# Shaping a minibinder against a TOPRIM domain protein

The target is an OLD protein-like TOPRIM domain-containing protein from Actinomadura luteofluorescens, possibly a single domain of it.

Target sequence: MVANVGGKDNIALAHAVLTELGVPCYAVFDGDANCKAETLEENKRKNRLLVGYLGGVPEDFPVTKVHDSYAVAHEDLETYLRSEWPEWEDARRSLITDGRGVDGKNWATYRQAAVEAVLDPPAWLSDVISKVRDLCPDG

Starting 64-residue minibinder: RLEASISSDGSMLIITHHRKPIPILFGKVDNPESIAIRLLVAYLIARRLGLDDDDDDFEFRRVQ

The two are predicted to dock like this:
């Protein structure tokens, strides 16, 4: 029952392999600060090891922030977007109410909500896009 | 041509722009539904990097 922890253990290995091959890459992961008690110590260990590998200062539950080689959401991306991109969340709720969307984790509904949200995504996501663009060599 | 694809376990999203891949590493998901937020992030990144929905070449796919 580790349904929402994700596979952070594999990020460091994949990152090391790609880096050794000269392929630029970017890591994006959830801090899982909202995890259940039975996974608490495991999440702390995974976060400290991963952040340390990526060059950051190890923390049990790093704050939401965009770094040069990785970005982290303190709890998880869904919690972040629902609170920090209210136009998207409002659109998502409207789709569900109108029978045009599905509650829960649904890609089609998430995408349509982003189409209907007129304002740009919050700064964290814009910053991630900027960092990824910095990894793309021109021409 | 801009293309975005995500592995079937959600652990890796590859954005290809001008034939140059940029891997974004998420880690494996425990629950297939958890891929949805990663697809949203991929869509938003691709949209900002110049993917125009009107060009209709933008696709998300699971890769084995």
């Amino acid at each position: 029952m580790v349904a929402n922890v994700g596979g952070k253990d594999n990020i460091a290995l994949a990152h090391a392999v790609l880096t050794e091959l000269g392929v630029p890459c970017y890591a994006v992961f959830d801090g899982d600060a909202n995890c259940k008690a039975e996974t608490l110590e495991e999440n702390k260990r995974k976060n400290r090891l991963l952040v340390g590998y990526l060059g950051g200062v190890p923390e049990d539950f790093p704050v939401t922030k965009v770094h040069d080689s990785y970005a982290v959401a303190h709890e998880d991306l869904e919690t972040y977007l629902r609170s920090e991109w209210p136009e998207w969340e409002d659109a998502r709720r409207s789709l569900i109410t109108d029978g045009r969307g599905v509650d829960g984790k649904n890609w089609a509904t998430y995408r349509q909500a982003a189409v209907e949200a007129v304002l740009d995504p919050p700064a964290w996501l814009s910053d991630v896009i900027s960092k990824v663009r910095d990894l793309c060599p021109d021409g | 041509r801009l293309e975005a694809s995500i592995s079937s376990d959600g652990s890796m999203l590859i954005i290809t722009h001008h034939r140059k891949p940029i891997p974004i590493l998420f880690g494996k998901v425990d629950n297939p539904e958890s891929i949805a937020i990663r697809l949203l992030v991929a869509y938003l990144i691709a949209r900002r990097l110049g993917l125009d929905d009107d060009d209709d070449d933008f696709e998300f796919r699971r890769v084995q």

The site combines an exposed target strand, Cys25 to Asp30, with neighbouring helices and the C-terminal tail. The binder's third strand pairs with that strand, and its helix lies across target residues including Leu77, Trp107 and Ile129. All structures and binding outcomes here are computed predictions, not measurements.

Each mutant is made from, and compared with, the working design, the best one so far.

## The paired strand and its loop

What do P23V, in the binder's strand, and V29T, in the following loop, do to the starting design?

Result: The mutant is more likely to bind, by the model, and becomes the working design. Binder Val23 gives up proline's contacts with target Val23 and Cys25, keeps Leu18 and Tyr26, and adds a backbone hydrogen bond to Pro24. Valine has the amide hydrogen that proline lacks, which plausibly extends the pairing. Binder Thr29 makes no lasting contact, though it may contribute.

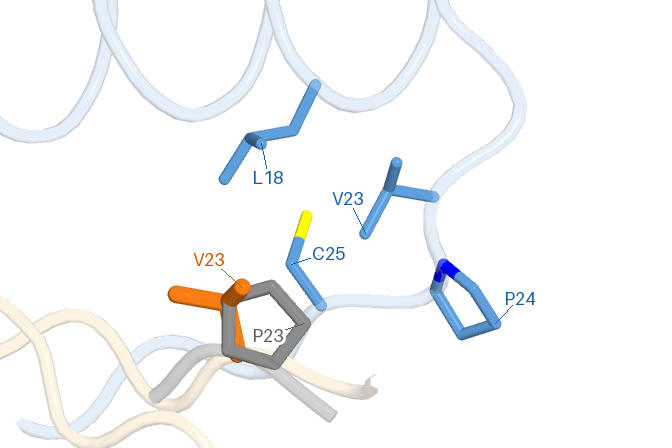
P23V beside target Leu18, Val23, Pro24 and Cys25, with the old side chain gray, the new one orange and target residues blue. Here and below, any dashes link polar atoms that lie close in one sampled model; a bond that most other predictions lack is treated as absent in the text.

How does the loop respond to F26W and G27V?

Result: Binding is predicted to be far less likely, and both changes are dropped. The tryptophan keeps target Val28 and reaches Leu77, while the valine presses on Gly7 and Ile11, which glycine only grazed. Binder Lys28 loses its backbone hydrogen bond to target Gly7, so the bulk may distort the loop.

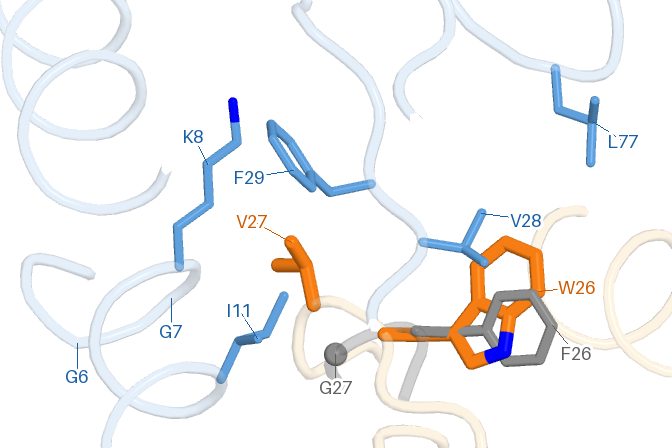
F26W and G27V near target Gly7, Ile11, Val28 and Leu77.

What follows from I22W in the strand with Y43I in the helix?

Result: By the model, this mutant is much less likely to bind, so it is discarded. The tryptophan adds target Val132 and Pro137 to its neighbours, while the isoleucine keeps Trp107 but loses Arg111. Either crowding at the strand or the missing ring on the helix could be responsible.

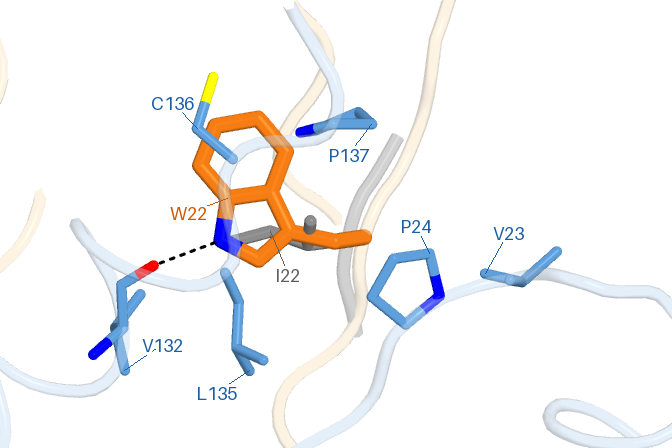
I22W among target Pro24, Val132, Leu135, Cys136 and Pro137.

## The helix face and its neighbours

Does it matter if the helix takes R48W and the binder's tail R62F?

Result: The predicted chance of binding is about the same, and the working design stays. The tryptophan retains target Ile129 and reaches Asp120 and Pro121, without evident benefit. In the tail, arginine only brushed target Trp107, and phenylalanine finds no stable partner.

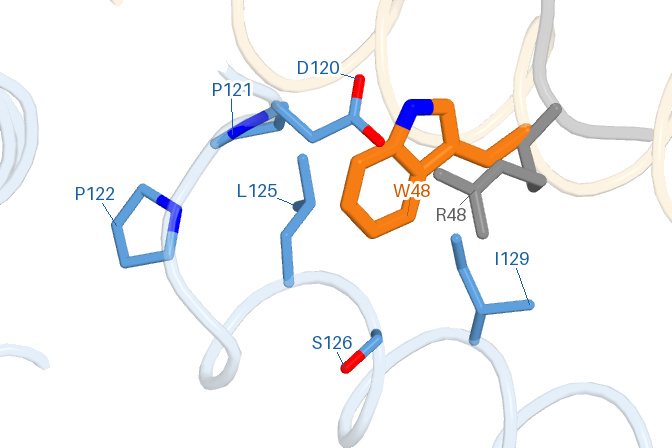
R48W beside target Asp120, Pro121 and Ile129.

What happens with K20Y in the strand, K28Q in the loop, and E33W and Y43L in the helix?

Result: The model makes binding far less likely, and nothing is kept. The binder cannot be placed reliably, so its new contacts are unknown. A bulky tryptophan beside the charged target residues Glu78, Arg82 and Lys105 may contribute, as may losing the tyrosine ring against target Trp107 and Arg111.

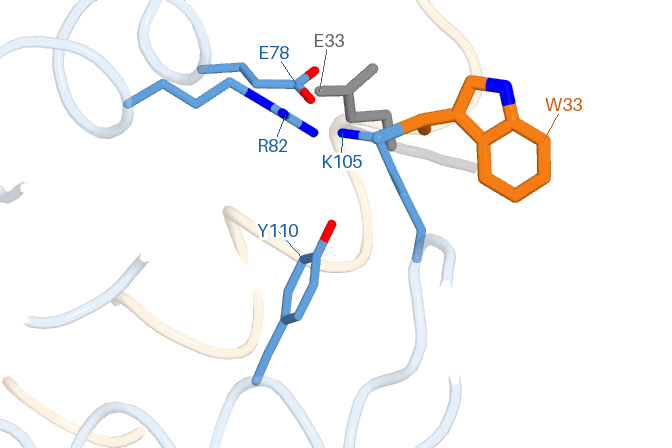
E33W with target Glu78, Arg82, Lys105 and Tyr110.

How do two helix phenylalanines, I37F and Y43F, fare?

Result: This mutant is about as likely to bind, by the model, and is not adopted. Binder Phe37 adds target Arg82 and Trp88, although binder Leu40 loses target Tyr110. Binder Phe43 holds target Trp107 and Arg111 and gains Val115, suggesting that the tyrosine hydroxyl is dispensable.

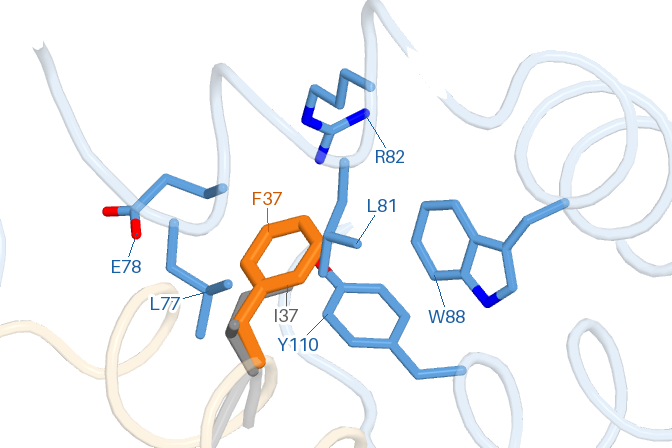
I37F among target Leu77, Leu81, Arg82, Trp88 and Tyr110.

What about I24R in the strand together with L39G in the helix?

Result: Predicted binding becomes far less likely, with no dependable arrangement of the complex, and the pair is rejected. Binder Ile24 lay against target Val28 and Val132, a greasy setting ill suited to a charge. Glycine removes the side chain that met target Trp107 and may loosen the helix. Either could suffice.

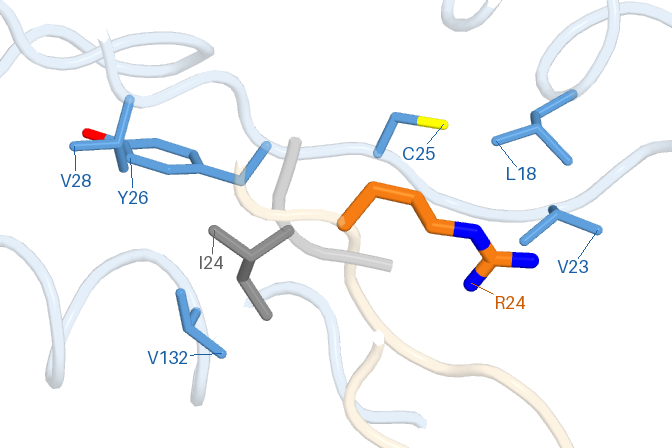
I24R near target Tyr26, Val28 and Val132.

## The loops and the hydrophobic centre

What is the effect of G27D in the loop after the strand and F60Q in the binder's tail?

Result: The model finds the mutant more likely to bind, and both changes enter the working design. The aspartate rests on target Gly7, Lys8 and Phe29, where glycine offered little, and the glutamine preserves contact with Trp107. Fuller loop packing may help, but the new acid sits near target Asp30 and Asp32, so the contacts do not clearly explain the gain.

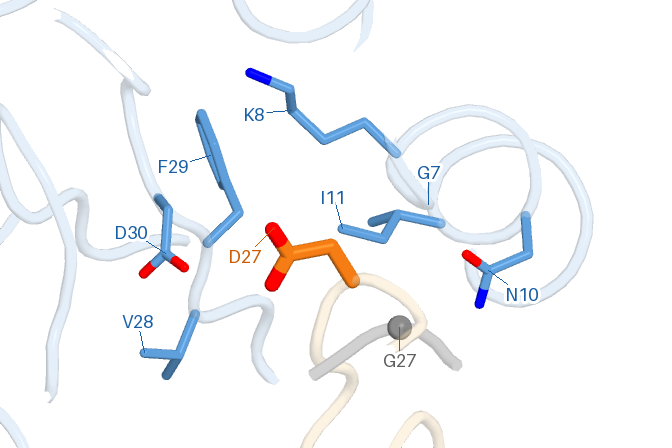
G27D beside target Gly7, Lys8, Phe29 and Asp30.

Where do V23R and L25I in the strand, L40S in the helix and D52E in a loop lead?

Result: The mutant is far less likely to bind, by the model, and is set aside without a trustworthy placement. Binder Val23 and Leu25 both covered target Leu18, and binder Leu40 met target Trp88 and Tyr110. Added charge, altered branching or a small polar group could each spoil this hydrophobic fit. Binder Asp52 had no regular partner.

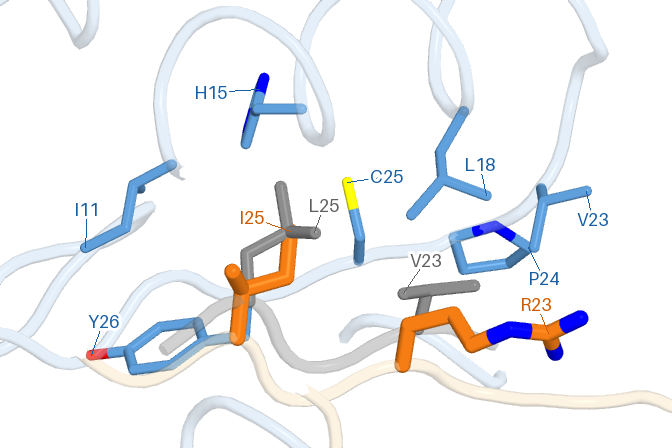
L25I and V23R with target Ile11, His15, Leu18 and Tyr26.

How does the helix take S34R, A36L, I45L and R47S?

Result: Binding is much less likely in the prediction, so the working design stands. Binder Arg34 trades a hydrogen bond to target Glu78 for salt bridges with Asp30 and Asp32, and binder Leu36 spreads onto target Lys105 through Trp107. However, binder Leu45 loses target Val132, binder Ser47 makes no steady contact, and unchanged helix residues lose partners. The helix may have shifted.

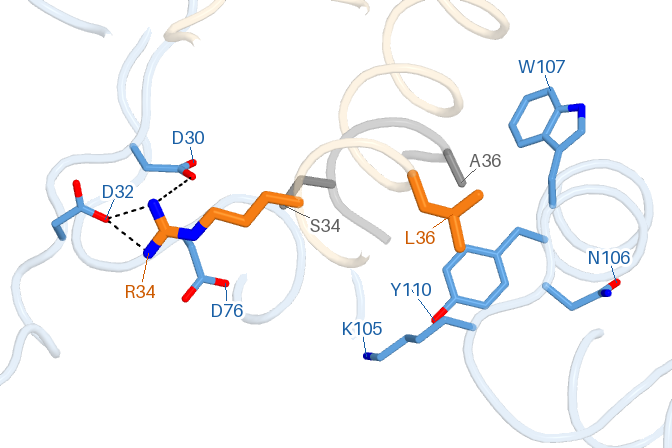
A36L and S34R near target Asp30, Asp32, Lys105, Trp107 and Tyr110.

What comes of K28P in the loop with V41I, I45V and L49M in the helix?

Result: By the model, binding is more likely, and all four changes join the working design. Binder Val45 keeps target Ile129 and Val132 and adds Arg133. The methionine retains target Arg133 and Cys136, the proline keeps Gly7 but loses Asn10, and binder Ile41 remains marginal. Binder His17 and His18 now reach the target's tail, suggesting better seating, though no single change can be credited.

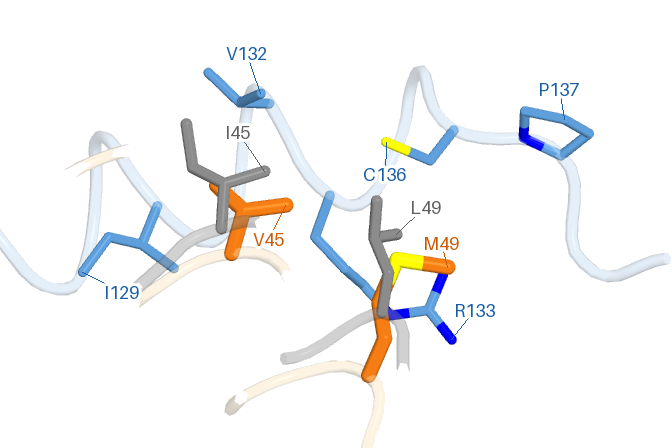
I45V and L49M beside target Ile129, Val132, Arg133 and Cys136.

What if the loop carries F26N and the helix R47G?

Result: The mutant is predicted to be far less likely to bind and is dropped. No reliable complex emerges. Asparagine is probably a poor substitute for the ring against target Val28, while glycine forfeits arginine's hydrogen bond to the backbone of target Ala114 and may weaken the helix.

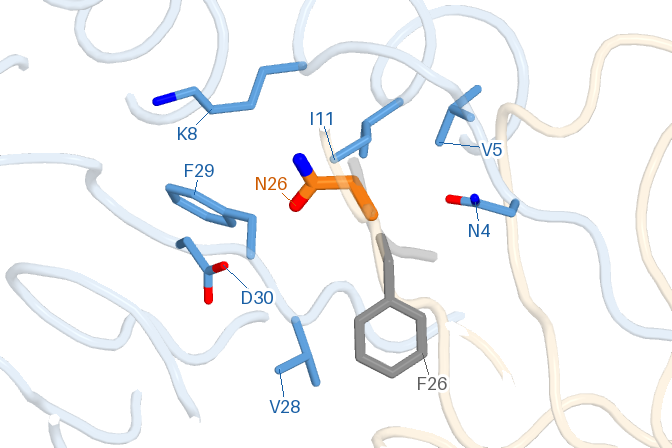
F26N near target Ile11, Val28 and Phe29.

## The edges of the interface

How do H17Y, H18R and K20R, facing the target's tail, combine with S34A in the helix?

Result: The modelled likelihood of binding hardly moves, and none is retained. The first three still touch target Pro137 or Gly139. The hydrogen bonds to target Pro137 and Glu78 disappear, so neither seems essential, although a new one from binder Glu33 to target Tyr110 may compensate.

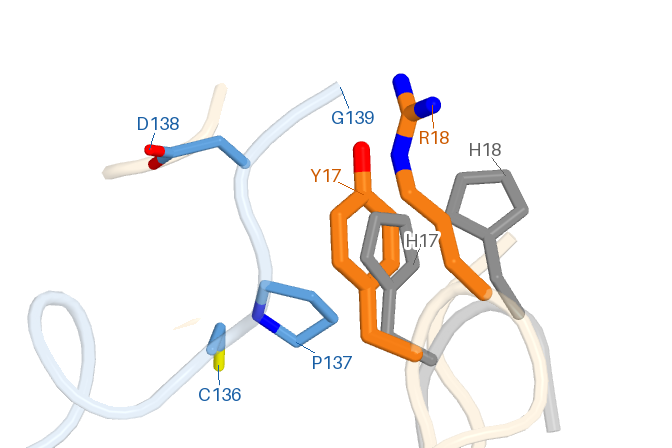
H18R and H17Y alongside target Pro137, Asp138 and Gly139.

What does a charge reversal in the strand, K20E, do alongside L39M in the helix?

Result: Binding is about equally likely, by the model, leaving the working design in place. The glutamate still meets target Pro137, so charge seems unimportant there. Methionine, hydrophobic like leucine, maintains the contact with target Trp107.

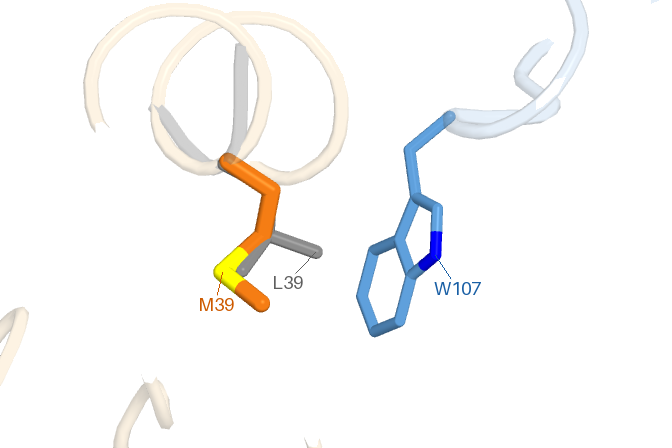
L39M beside target Trp107.

How does I22V in the strand fare with P32Y, A36L and M49W in the helix?

Result: The model rates this mutant less likely to bind, and it is not kept. The valine exchanges target Cys136 for Val132, and the leucine adds Lys105 and Asn106. Both new aromatics keep their predecessors' partners. Binder His17 and Lys20 lose target Pro137, perhaps because repacking nearby displaces the tail.

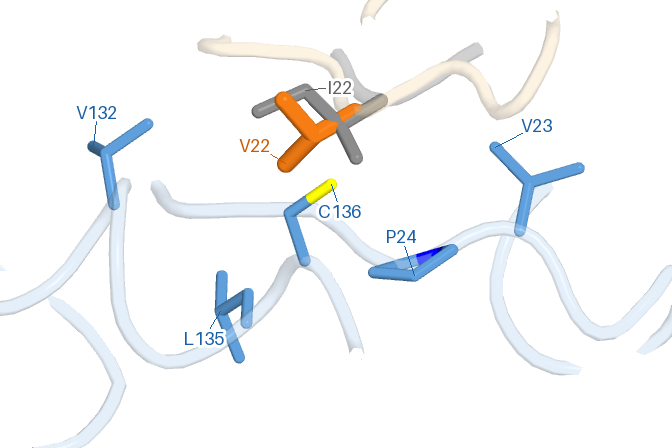
I22V among target Pro24, Val132, Leu135 and Cys136.

What do I22Y and V23K in the strand bring with P32Q and M49P in the helix?

Result: Binding is far less likely, by the model, and the mutant is discarded, its position on the target uncertain. Tyrosine may crowd the space by target Pro24 and Leu135, and lysine would put charge near Leu18. Proline may disrupt the helix end facing target Arg133, while the glutamine's effect near Lys105 is unknown.

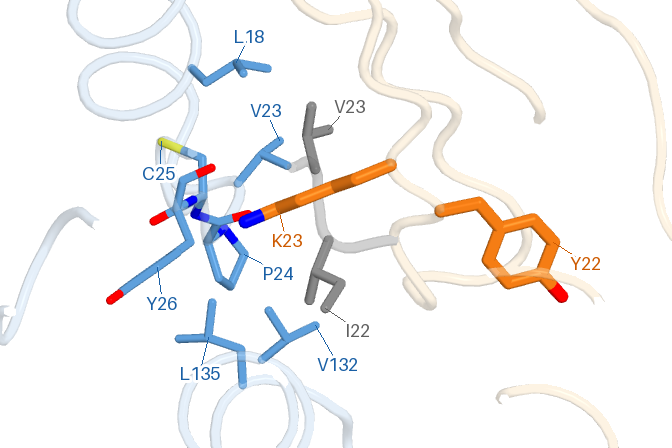
V23K and I22Y, laid onto the working design's pose, near target Leu18, Pro24, Tyr26 and Leu135.

What happens when K20R in the strand is paired with E33N in the helix?

Result: The mutant is about as likely to bind, by the model, and the working design is unchanged. The arginine rests on target Pro137 just as lysine did. Binder Asn33 forms a hydrogen bond to target Tyr110 but gives up glutamate's contacts with Glu78 and Lys105 and its salt bridge with Arg82. That bridge therefore seems dispensable, at least when a small polar side chain takes over.

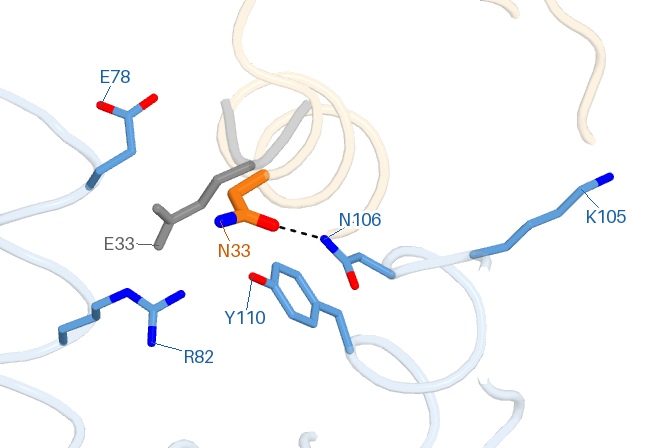
E33N near target Glu78, Arg82, Lys105 and Tyr110.

## The whole interface

The best design carries P23V, G27D, K28P, V29T, V41I, I45V, L49M and F60Q. By the model, it is far more likely to bind than the start, and its interface is predicted with confidence.

Final sequence: RLEASISSDGSMLIITHHRKPIVILFDPTDNPESIAIRLLIAYLVARRMGLDDDDDDFEQRRVQ

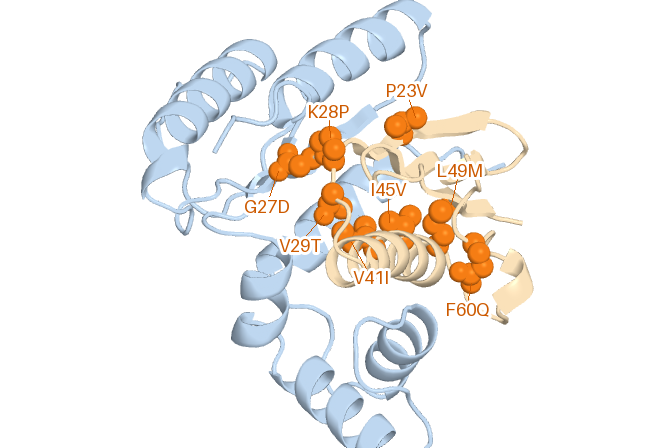
The final complex, with the target pale blue, the binder pale orange and side chains that differ from the start as orange spheres.

## What this target wants

The predictions favor a binder strand whose backbone pairs with target Pro24, Tyr26 and Val28. Binder positions 22 to 25 suit medium-sized aliphatic side chains, followed by phenylalanine at 26.

On the binder's helix, they favor alanine at 36, hydrophobic residues at 37, 39, 40, 44 and 49, an aromatic ring at 43, and valine at 45 against target Ile129 and Val132. Binder positions 17, 18, 20 and 48 appear more permissive, and 33 accepts either glutamate or asparagine.

They disfavor mutants that put charge in the strand's hydrophobic stretch, aromatics at 22, leucine at 36, or new glycine or proline in the helix, although each of these came with other changes. Extra contacts alone do not make predicted binding more likely.